Researcher: The target is a GIY-YIG nuclease superfamily protein from Oscillospiraceae.

Target sequence: MYVYMLRCADNSLYTGIAADIVKRIKQHLGVLAGGAKYTHSHRVIYIEAVWKFDSDKIARKLEYRLKRLSHIQKEILLQNPEIFL

Starting nanobody, numbered sequentially along the chain: QVQLVESGGGLVQAGGSLRLSCAASGFTSGILLMHWYRQAPGKEREWVAAIIREVGFTHYADSVKGRFTISRDNAKNTVYLQMNSLKPEDTAVYYCNVRKSSSSGYYSNYWGQGTQVTVSS

This is the structural model for those sequences.
């Protein structure tokens, strides 16, 4: 199970979870159908972060915690690896 | 001790090719995402290409699509950027970036010191 963060063209950050990260990223990029509403209206530029977990439970906990972060908190996480978790 | 060492930069005429290498050492595990960035004089650092190491997924900035290829070799923890059909606007310092994550959720971001690419007309 993968947890990921995407950088969008408006400088926003999208957090997601997927078992098949390749398919999911292609959907967000518009290469495949079925992307998220947010990334449909906010063009994805590149991938900021990827986490891999063997446990779906652990992955969903991280996704939940990341989705509750403010934009500034996500930016700090991406620049300062020692602060999170 | 983690180190990233870029190599393969140099001076090349427009239309030429270069292959950049990024050798990563001191990593134990958790390298999932590697990038190339570039920074031209007086400009902000610009994302160029990415690879998700485990699954081999690649993605490129629009400005380099079809000309640049990111890959990795049989030698683990080494990433390449094959740059073809080079243009003067590709002139920049090219940086390797490694995004390392752990099963505990830690996230680490490492940069190399860069390699100069100069494309003359």
């Amino acid at each position: 199970m993968y947890v990921y963060m995407l950088r969008c063209a408006d400088n926003s950050l999208y957090t997601g979870i997927a078992a098949d990260i390749v398919k999911r990223i292609k959907q967000h990029l518009g290469v495949l159908a079925g992307g998220a509403k947010y990334t449909h209206s906010h063009r994805v530029i590149y991938i900021e972060a990827v986490w891999k977990f063997d446990s779906d439970k652990i992955a969903r906990k991280l996704e939940y915690r990341l989705k509750r972060l403010s934009h500034i908190q996500k930016e700090i996480l991406l620049q300062n690896p020692e602060i999170f978790l | 001790q983690v180190q990233l060492v870029e190599s393969g930069g140099g001076l090349v005429q427009a239309g030429g090719s270069l292959r950049l290498s990024c050798a990563a050492s001191g990593f134990t595990s958790g390298i999932l995402l590697m990038h190339w960035y570039r920074q031209a004089p007086g400009k902000e650092r610009e994302w160029v290409a990415a690879i998700i190491r485990e699954v081999g997924f690649t993605h490129y900035a629009d400005s380099v699509k079809g000309r640049f290829t990111i890959s990795r070799d049989n030698a683990k923890n080494t990433v390449y950027l094959q740059m073809n059909s080079l243009k003067p606007e590709d002139t920049a310092v090219y940086y390797c970036n490694v995004r390392k994550s752990s099963s505990s959720g830690y996230y680490s971001n490492y940069w190399g010191q860069g390699t100069q690419v100069t494309v003359s007309s």

Modeller: The structures and binding effects, however plausible, are computed rather than measured.

Researcher: Which way does binding move with the nanobody replacements Leu32 to Glu, Leu33 to Gln, Phe57 to Asn and Tyr107 to Pro?

Modeller: Predicted binding deteriorates sharply, and the variant has no reliable placement. Originally, Leu32 and Leu33 in CDR1 cover the target's strand residues, Phe57 in CDR2 rests on its helix at Val22 and Ile25, and Tyr107 in CDR3 lies against its Ala49, Trp51 and Leu78. Polar groups and proline probably cover these greasy surfaces poorly.

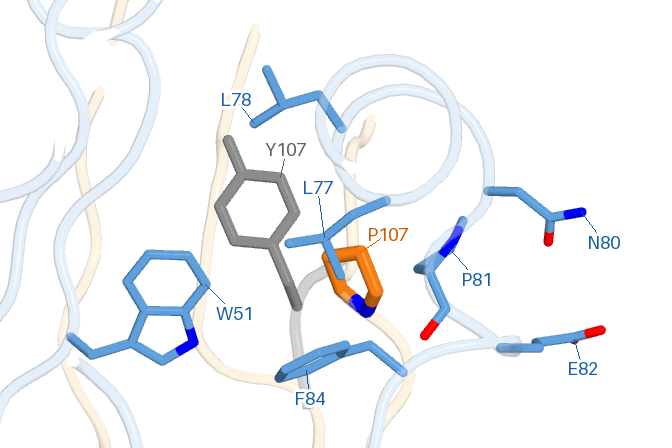
Tyr107 to Pro overlaid on the earlier pose near target Trp51 and Leu78, with the old side chain gray, the new one orange and target residues blue. Each close-up shows one of several predicted models, with close polar atoms joined by dashes; the description keeps to bonds found in a majority of the models.

Researcher: Are Leu32 to Trp, His35 to Phe, Val55 to His and Phe57 to Tyr deleterious?

Modeller: No, they are predicted to be about neutral, so the baseline stays. Trp32 loses leucine's contacts, and Phe35 trades a hydrogen bond to the target's Ile47 backbone for packing against its Tyr46. His55 gains a hydrogen bond to target Tyr2, while Tyr57 keeps a ring on the helix. Gains and losses may cancel.

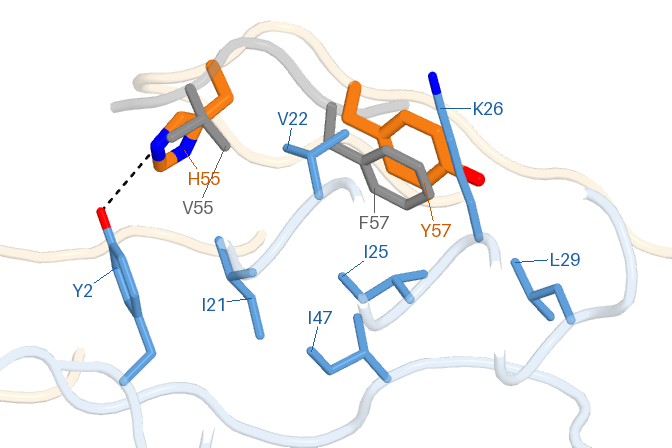
Phe57 to Tyr and Val55 to His near target Tyr2, Val22 and Ile25.

Researcher: How do Leu33 to Tyr, Ser102 to Tyr, Ser103 to Ile and Gly105 to Met change affinity?

Modeller: They probably lower it greatly, and the binding geometry becomes uncertain. Leu33 fits against target Ile47 and Ala49, Gly105's backbone hydrogen-bonds to target Trp51, and the serines only graze the surface. Every replacement adds bulk, so crowding is plausible.

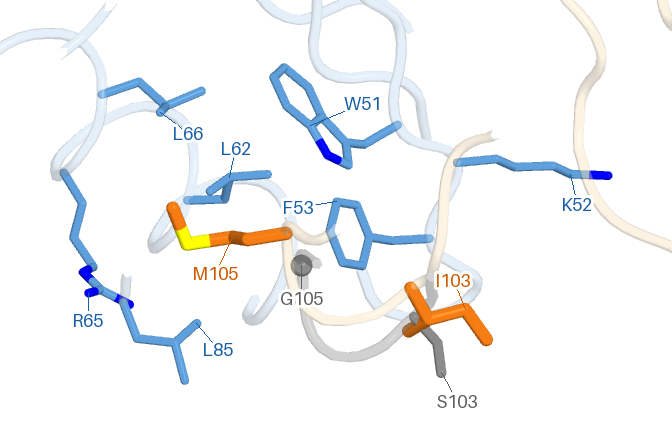
Gly105 to Met and Ser103 to Ile near target Trp51, Phe53 and Leu62.

Researcher: Would Phe57 to Ile, His59 to Gly, Ser104 to Asp and Tyr107 to Gln help or hurt?

Modeller: Hurt badly, by prediction, with no trustworthy pose. Two aromatic contacts go, along with His59, which touches target Leu29 and hydrogen-bonds to the target's Ile45 backbone. Their separate costs are unknown.

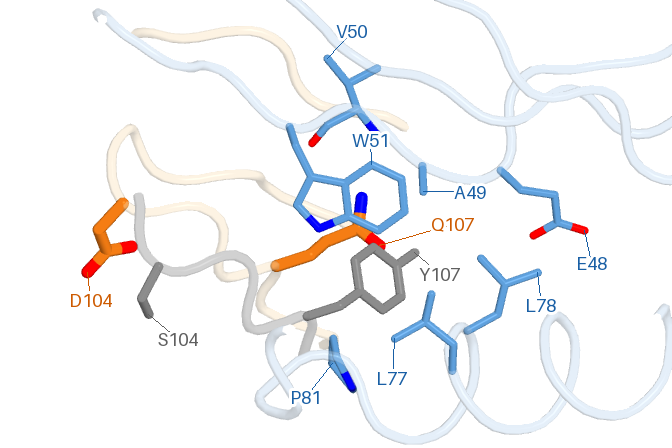
Tyr107 to Gln and Ser104 to Asp near target Ala49, Trp51 and Leu78.

Researcher: How does a variant with Leu33 to Phe, Phe57 to Val, Arg99 to Lys and Tyr107 to Asp compare with the baseline?

Modeller: It is predicted to bind far more weakly, without a clear orientation. Arg99 forms a salt bridge with target Glu48 and hydrogen-bonds to its backbone, a combination lysine may struggle to reproduce. Asp107 would also bring charge to a hydrophobic patch.

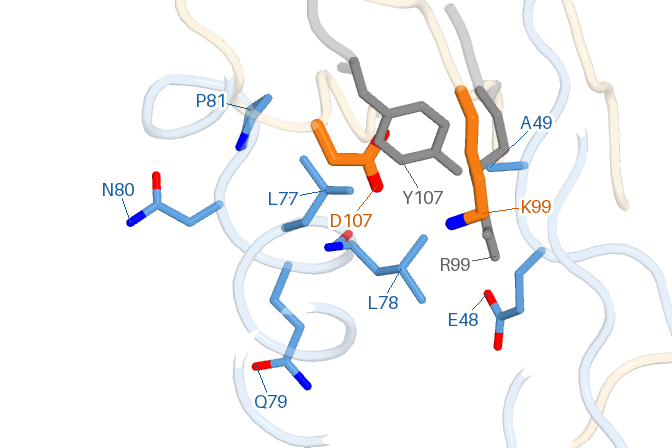
Tyr107 to Asp and Arg99 to Lys overlaid on the earlier pose near target Glu48 and Leu78.

Researcher: Which way does binding go with Phe57 to Leu, Ser101 to Asn and Ser108 to Ile?

Modeller: Steeply downward in the prediction, and the placement is doubtful. Leucine lacks Phe57's broad face, and asparagine may not fit where little Ser101 hydrogen-bonds to the target's Val50 backbone.

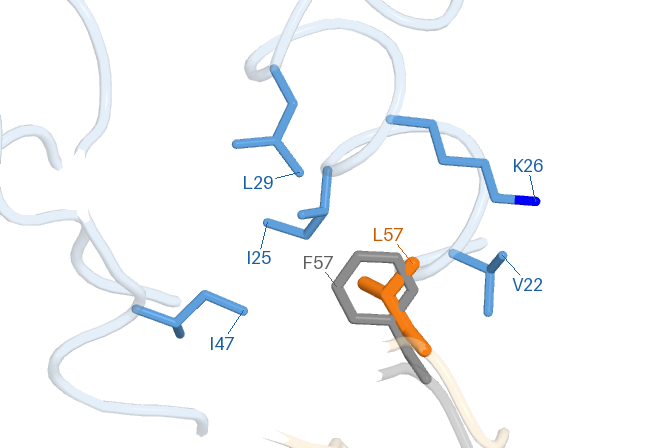
Phe57 to Leu near target Val22, Ile25 and Ile47.

Researcher: Are Ile52 to Tyr, Ser103 to Tyr, Ser104 to Thr and Tyr106 to Lys harmful?

Modeller: Yes, they are predicted to be deleterious. Tyr52 gains a hydrogen bond to the target's Ile47 backbone but gives up its Ile21. Tyr103 reaches target Lys52, and Lys106 exchanges packing on target Phe84 for a salt bridge with target Glu82. Meanwhile, the nanobody's Leu32 leaves the strand. The new polar bonds apparently don't repay the lost packing.

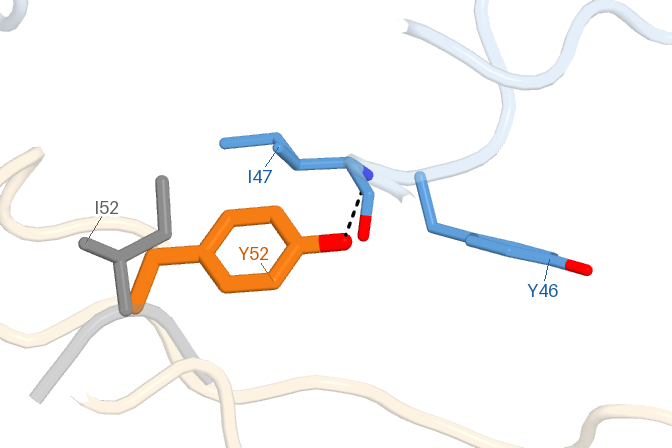
Ile52 to Tyr near target Tyr46 and Ile47, with the old binder overlaid on the new pose.

Researcher: What do Glu54 to Arg, Phe57 to Leu and Ser103 to Asn do to affinity?

Modeller: They probably reduce it substantially, and no convincing complex emerges. Glu54 hydrogen-bonds to target Tyr2 and forms a salt bridge with target Lys52, which arginine should repel. The ring at 57 is also gone, so charge reversal cannot take all the blame.

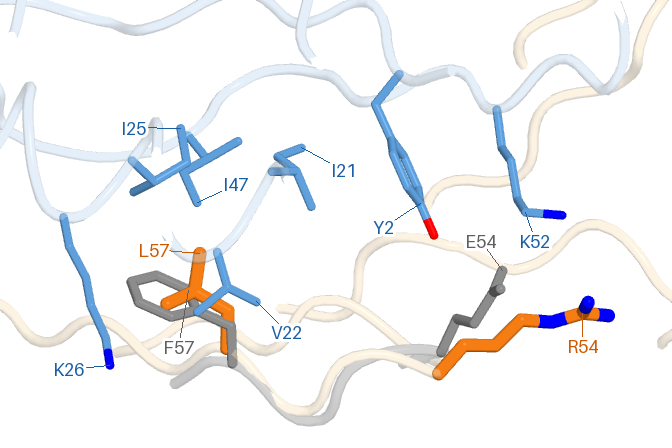
Phe57 to Leu and Glu54 to Arg near target Tyr2, Val22 and Lys52.

Researcher: Do Leu33 to Arg, Val55 to Leu, Ser103 to Met and Ser104 to Met help or hurt?

Modeller: They are expected to hurt severely, leaving the pose unresolved. Arg33 would put a long, charged chain where leucine meets target Ile47 and Ala49, a likely mismatch, though the other replacements may contribute.

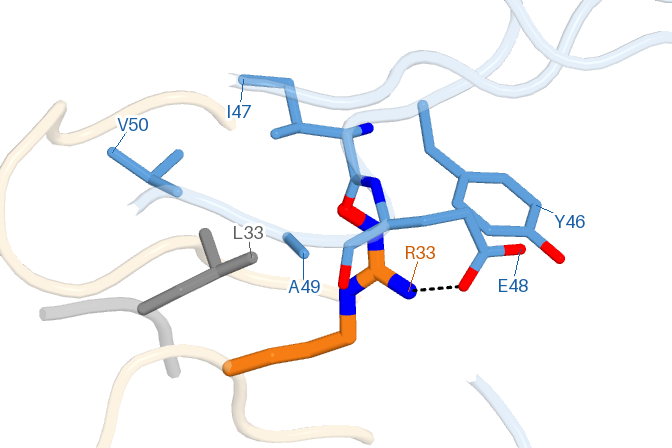
Leu33 to Arg near target Ile47, Ala49 and Val50.

Researcher: How does the variant with His35 to Val, Val55 to Gln and Ser108 to Val bind?

Modeller: Much more weakly than the baseline, by prediction, and with no dependable pose. Val35 cannot make histidine's hydrogen bond, but the roughly neutral Phe35 variant lacks it too, so losing the ring may matter more. Gln55 also replaces a nonpolar contact with target Val22.

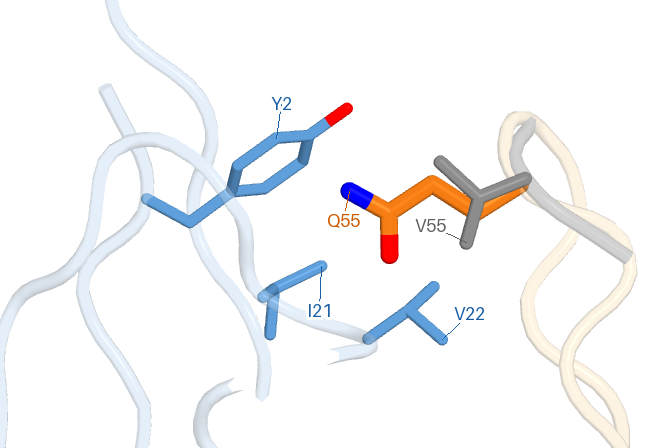
Val55 to Gln overlaid on the earlier pose near target Tyr2, Ile21 and Val22.

Researcher: In which direction do Leu32 to Glu, Val55 to Met, Gly105 to Leu and Asn109 to Arg move binding?

Modeller: Predicted binding deteriorates, and the new contacts are uncertain. Glu32 brings charge toward target Val50 and Trp51, Leu105 may restrict the loop, and Arg109 may disturb asparagine's hydrogen bond to the target's Leu78 backbone.

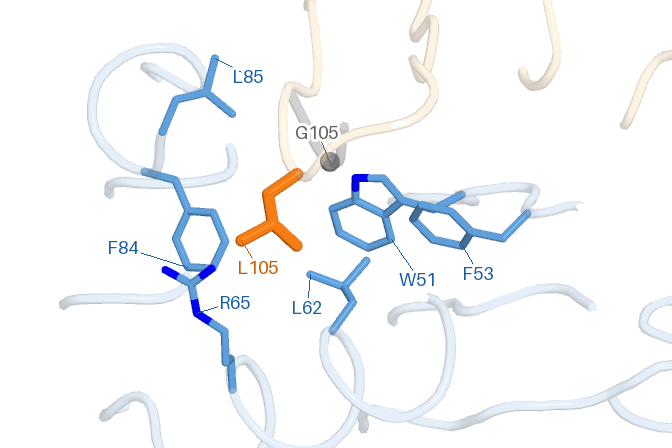
Gly105 to Leu near target Trp51, Leu62 and Phe84.

Researcher: Are Ile52 to Pro, Arg99 to Asp and Ser101 to Thr deleterious?

Modeller: Yes, strongly so in the prediction, with no settled pose. Asp99 would face target Glu48 with like charge instead of a salt bridge. Proline could also distort CDR2 where isoleucine contacts target Ile21 and Ile47.

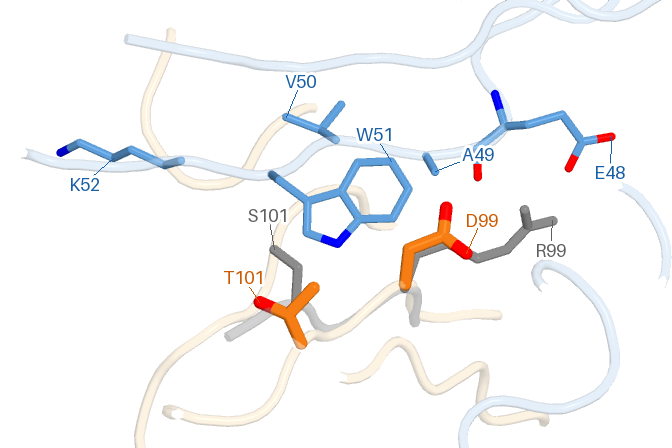
Ser101 to Thr and Arg99 to Asp overlaid on the earlier pose near target Glu48 and Val50.

Researcher: How does affinity respond to Leu33 to Asp, Gly105 to Pro, Tyr106 to Trp and Tyr107 to Asn?

Modeller: It probably falls a long way, and the variant cannot be placed reliably. Asp33 and Asn107 put small polar groups at hydrophobic contacts, while proline removes Gly105's flexibility and backbone NH.

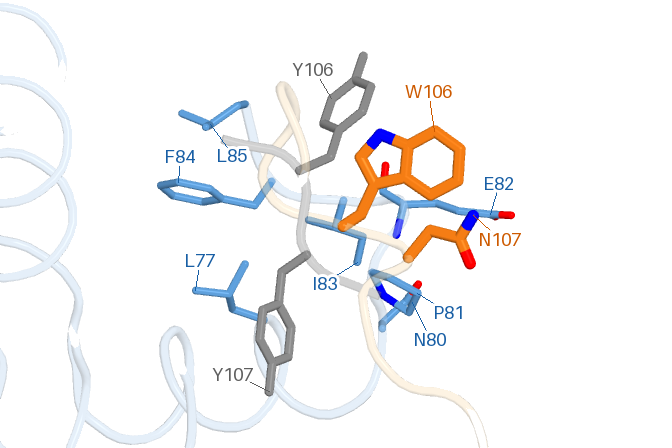
Tyr107 to Asn and Tyr106 to Trp overlaid on the earlier pose near target Pro81 and Phe84.

Researcher: Would Phe57 to Tyr, Tyr106 to Leu and Ser108 to Pro help or hurt?

Modeller: They are predicted to help, and this variant becomes the baseline. Leu106 leaves target Phe84 for a hydrophobic pocket formed by Trp51, Leu62, Leu77, Pro81 and Leu85. Pro108 presses on target Pro81, which serine only brushes, and Tyr57 stays on the helix. The nanobody's framework Tyr37 also gains a hydrogen bond to target Tyr46. Better burial may explain the gain, although Tyr107 loosens and no replacement is isolated.

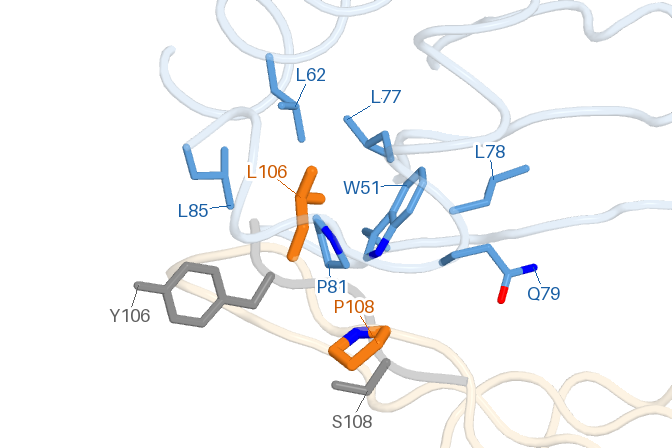
Tyr106 to Leu and Ser108 to Pro near target Trp51, Leu62, Leu77 and Pro81.

Researcher: How does a variant with Leu33 to Ile, Arg53 to Pro, Tyr107 to Phe and Pro108 to Ser compare with that baseline?

Modeller: It is predicted to bind more tightly and becomes the new baseline. Phe107 settles against target Ala49, Trp51 and Leu78, restoring packing that tyrosine has lost. Ile33 keeps target Val50 and trades its Ala49 for Ile47. Arg99's salt bridge and Asn109's hydrogen bond return. Position 53 makes no lasting contact either way, and Ser108 eases off target Pro81, so proline at 108 seems dispensable.

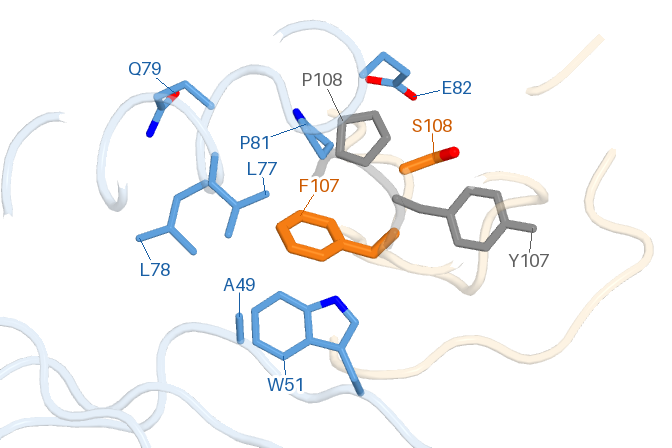
Tyr107 to Phe and Pro108 to Ser near target Ala49, Trp51, Leu78 and Pro81.

Researcher: Which way does binding shift with His35 to Ile, Tyr57 to Ile and His59 to Tyr?

Modeller: Predicted binding deteriorates greatly, and the pose becomes unreliable. Isoleucines displace rings that lie against target Tyr46 and the target's helix, and may cover those surfaces poorly. Tyr59 could also crowd target Leu29.

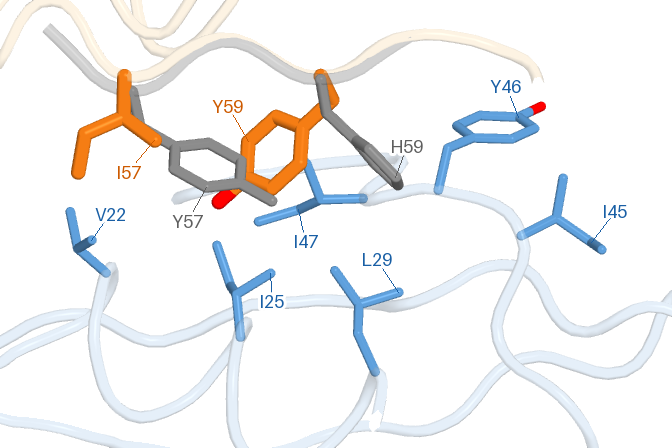
His59 to Tyr and Tyr57 to Ile overlaid on the earlier pose near target Val22, Ile25 and Leu29.

Researcher: Are Leu32 to Tyr, Met34 to Thr and Asn109 to Ser deleterious?

Modeller: No, they are computed to be roughly neutral, and the baseline stands. Leu32 now only skims the target, and neither Tyr32 nor either residue at 34 holds a contact. Ser109 preserves the hydrogen bond to the target's Leu78 backbone and adds packing on its Pro81.

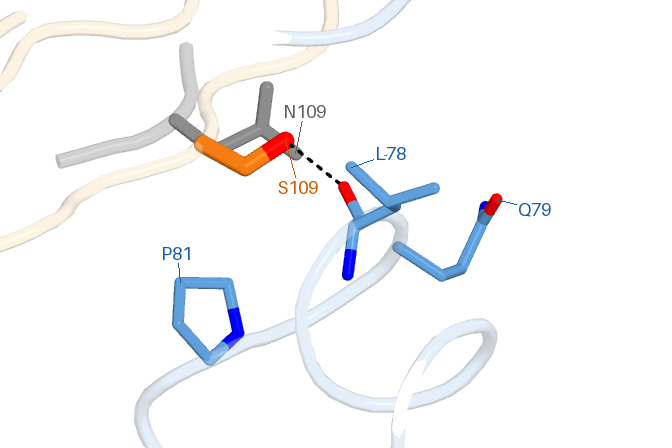
Asn109 to Ser near target Leu78, Gln79 and Pro81.

Researcher: Which design is best overall?

Modeller: The one carrying Leu33 to Ile, Arg53 to Pro, Phe57 to Tyr, Tyr106 to Leu and Tyr107 to Phe. It is predicted to bind far better than the start, with moderate confidence in its interface.

Final sequence: QVQLVESGGGLVQAGGSLRLSCAASGFTSGILIMHWYRQAPGKEREWVAAIIPEVGYTHYADSVKGRFTISRDNAKNTVYLQMNSLKPEDTAVYYCNVRKSSSSGLFSNYWGQGTQVTVSS

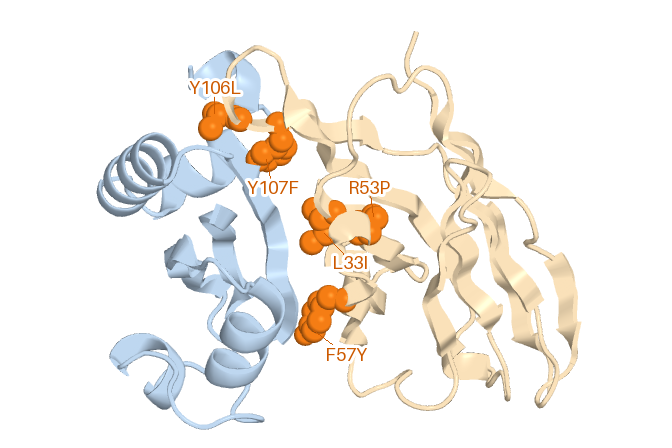
The final complex, with the target pale blue, the binder pale orange and side chains differing from the start as orange spheres.

Researcher: What does this target want from a binder?

Modeller: The predictions favor hydrophobic coverage edged by polar bonds. The nanobody does best with Ile33 and Ile52 against target Ile47, an aromatic ring at 57 on target Val22 and Ile25, and Phe107 against target Trp51 and Leu78. Leu106 accompanies an improvement, though its pocket contacts are not among the final design's main ones.

Around these, the predictions favor Glu54 opposite target Lys52, Arg99 opposite target Glu48, a ring at 35 and Tyr37 beside target Tyr46, His59 by target Leu29, and asparagine or serine at 109 for the target's Leu78 backbone. They disfavor polar or aromatic residues at 33, nonaromatic ones at 57 and 107, reversed charges at 54 and 99, and replacing Gly105. Because every variant combines replacements, these preferences remain inferences.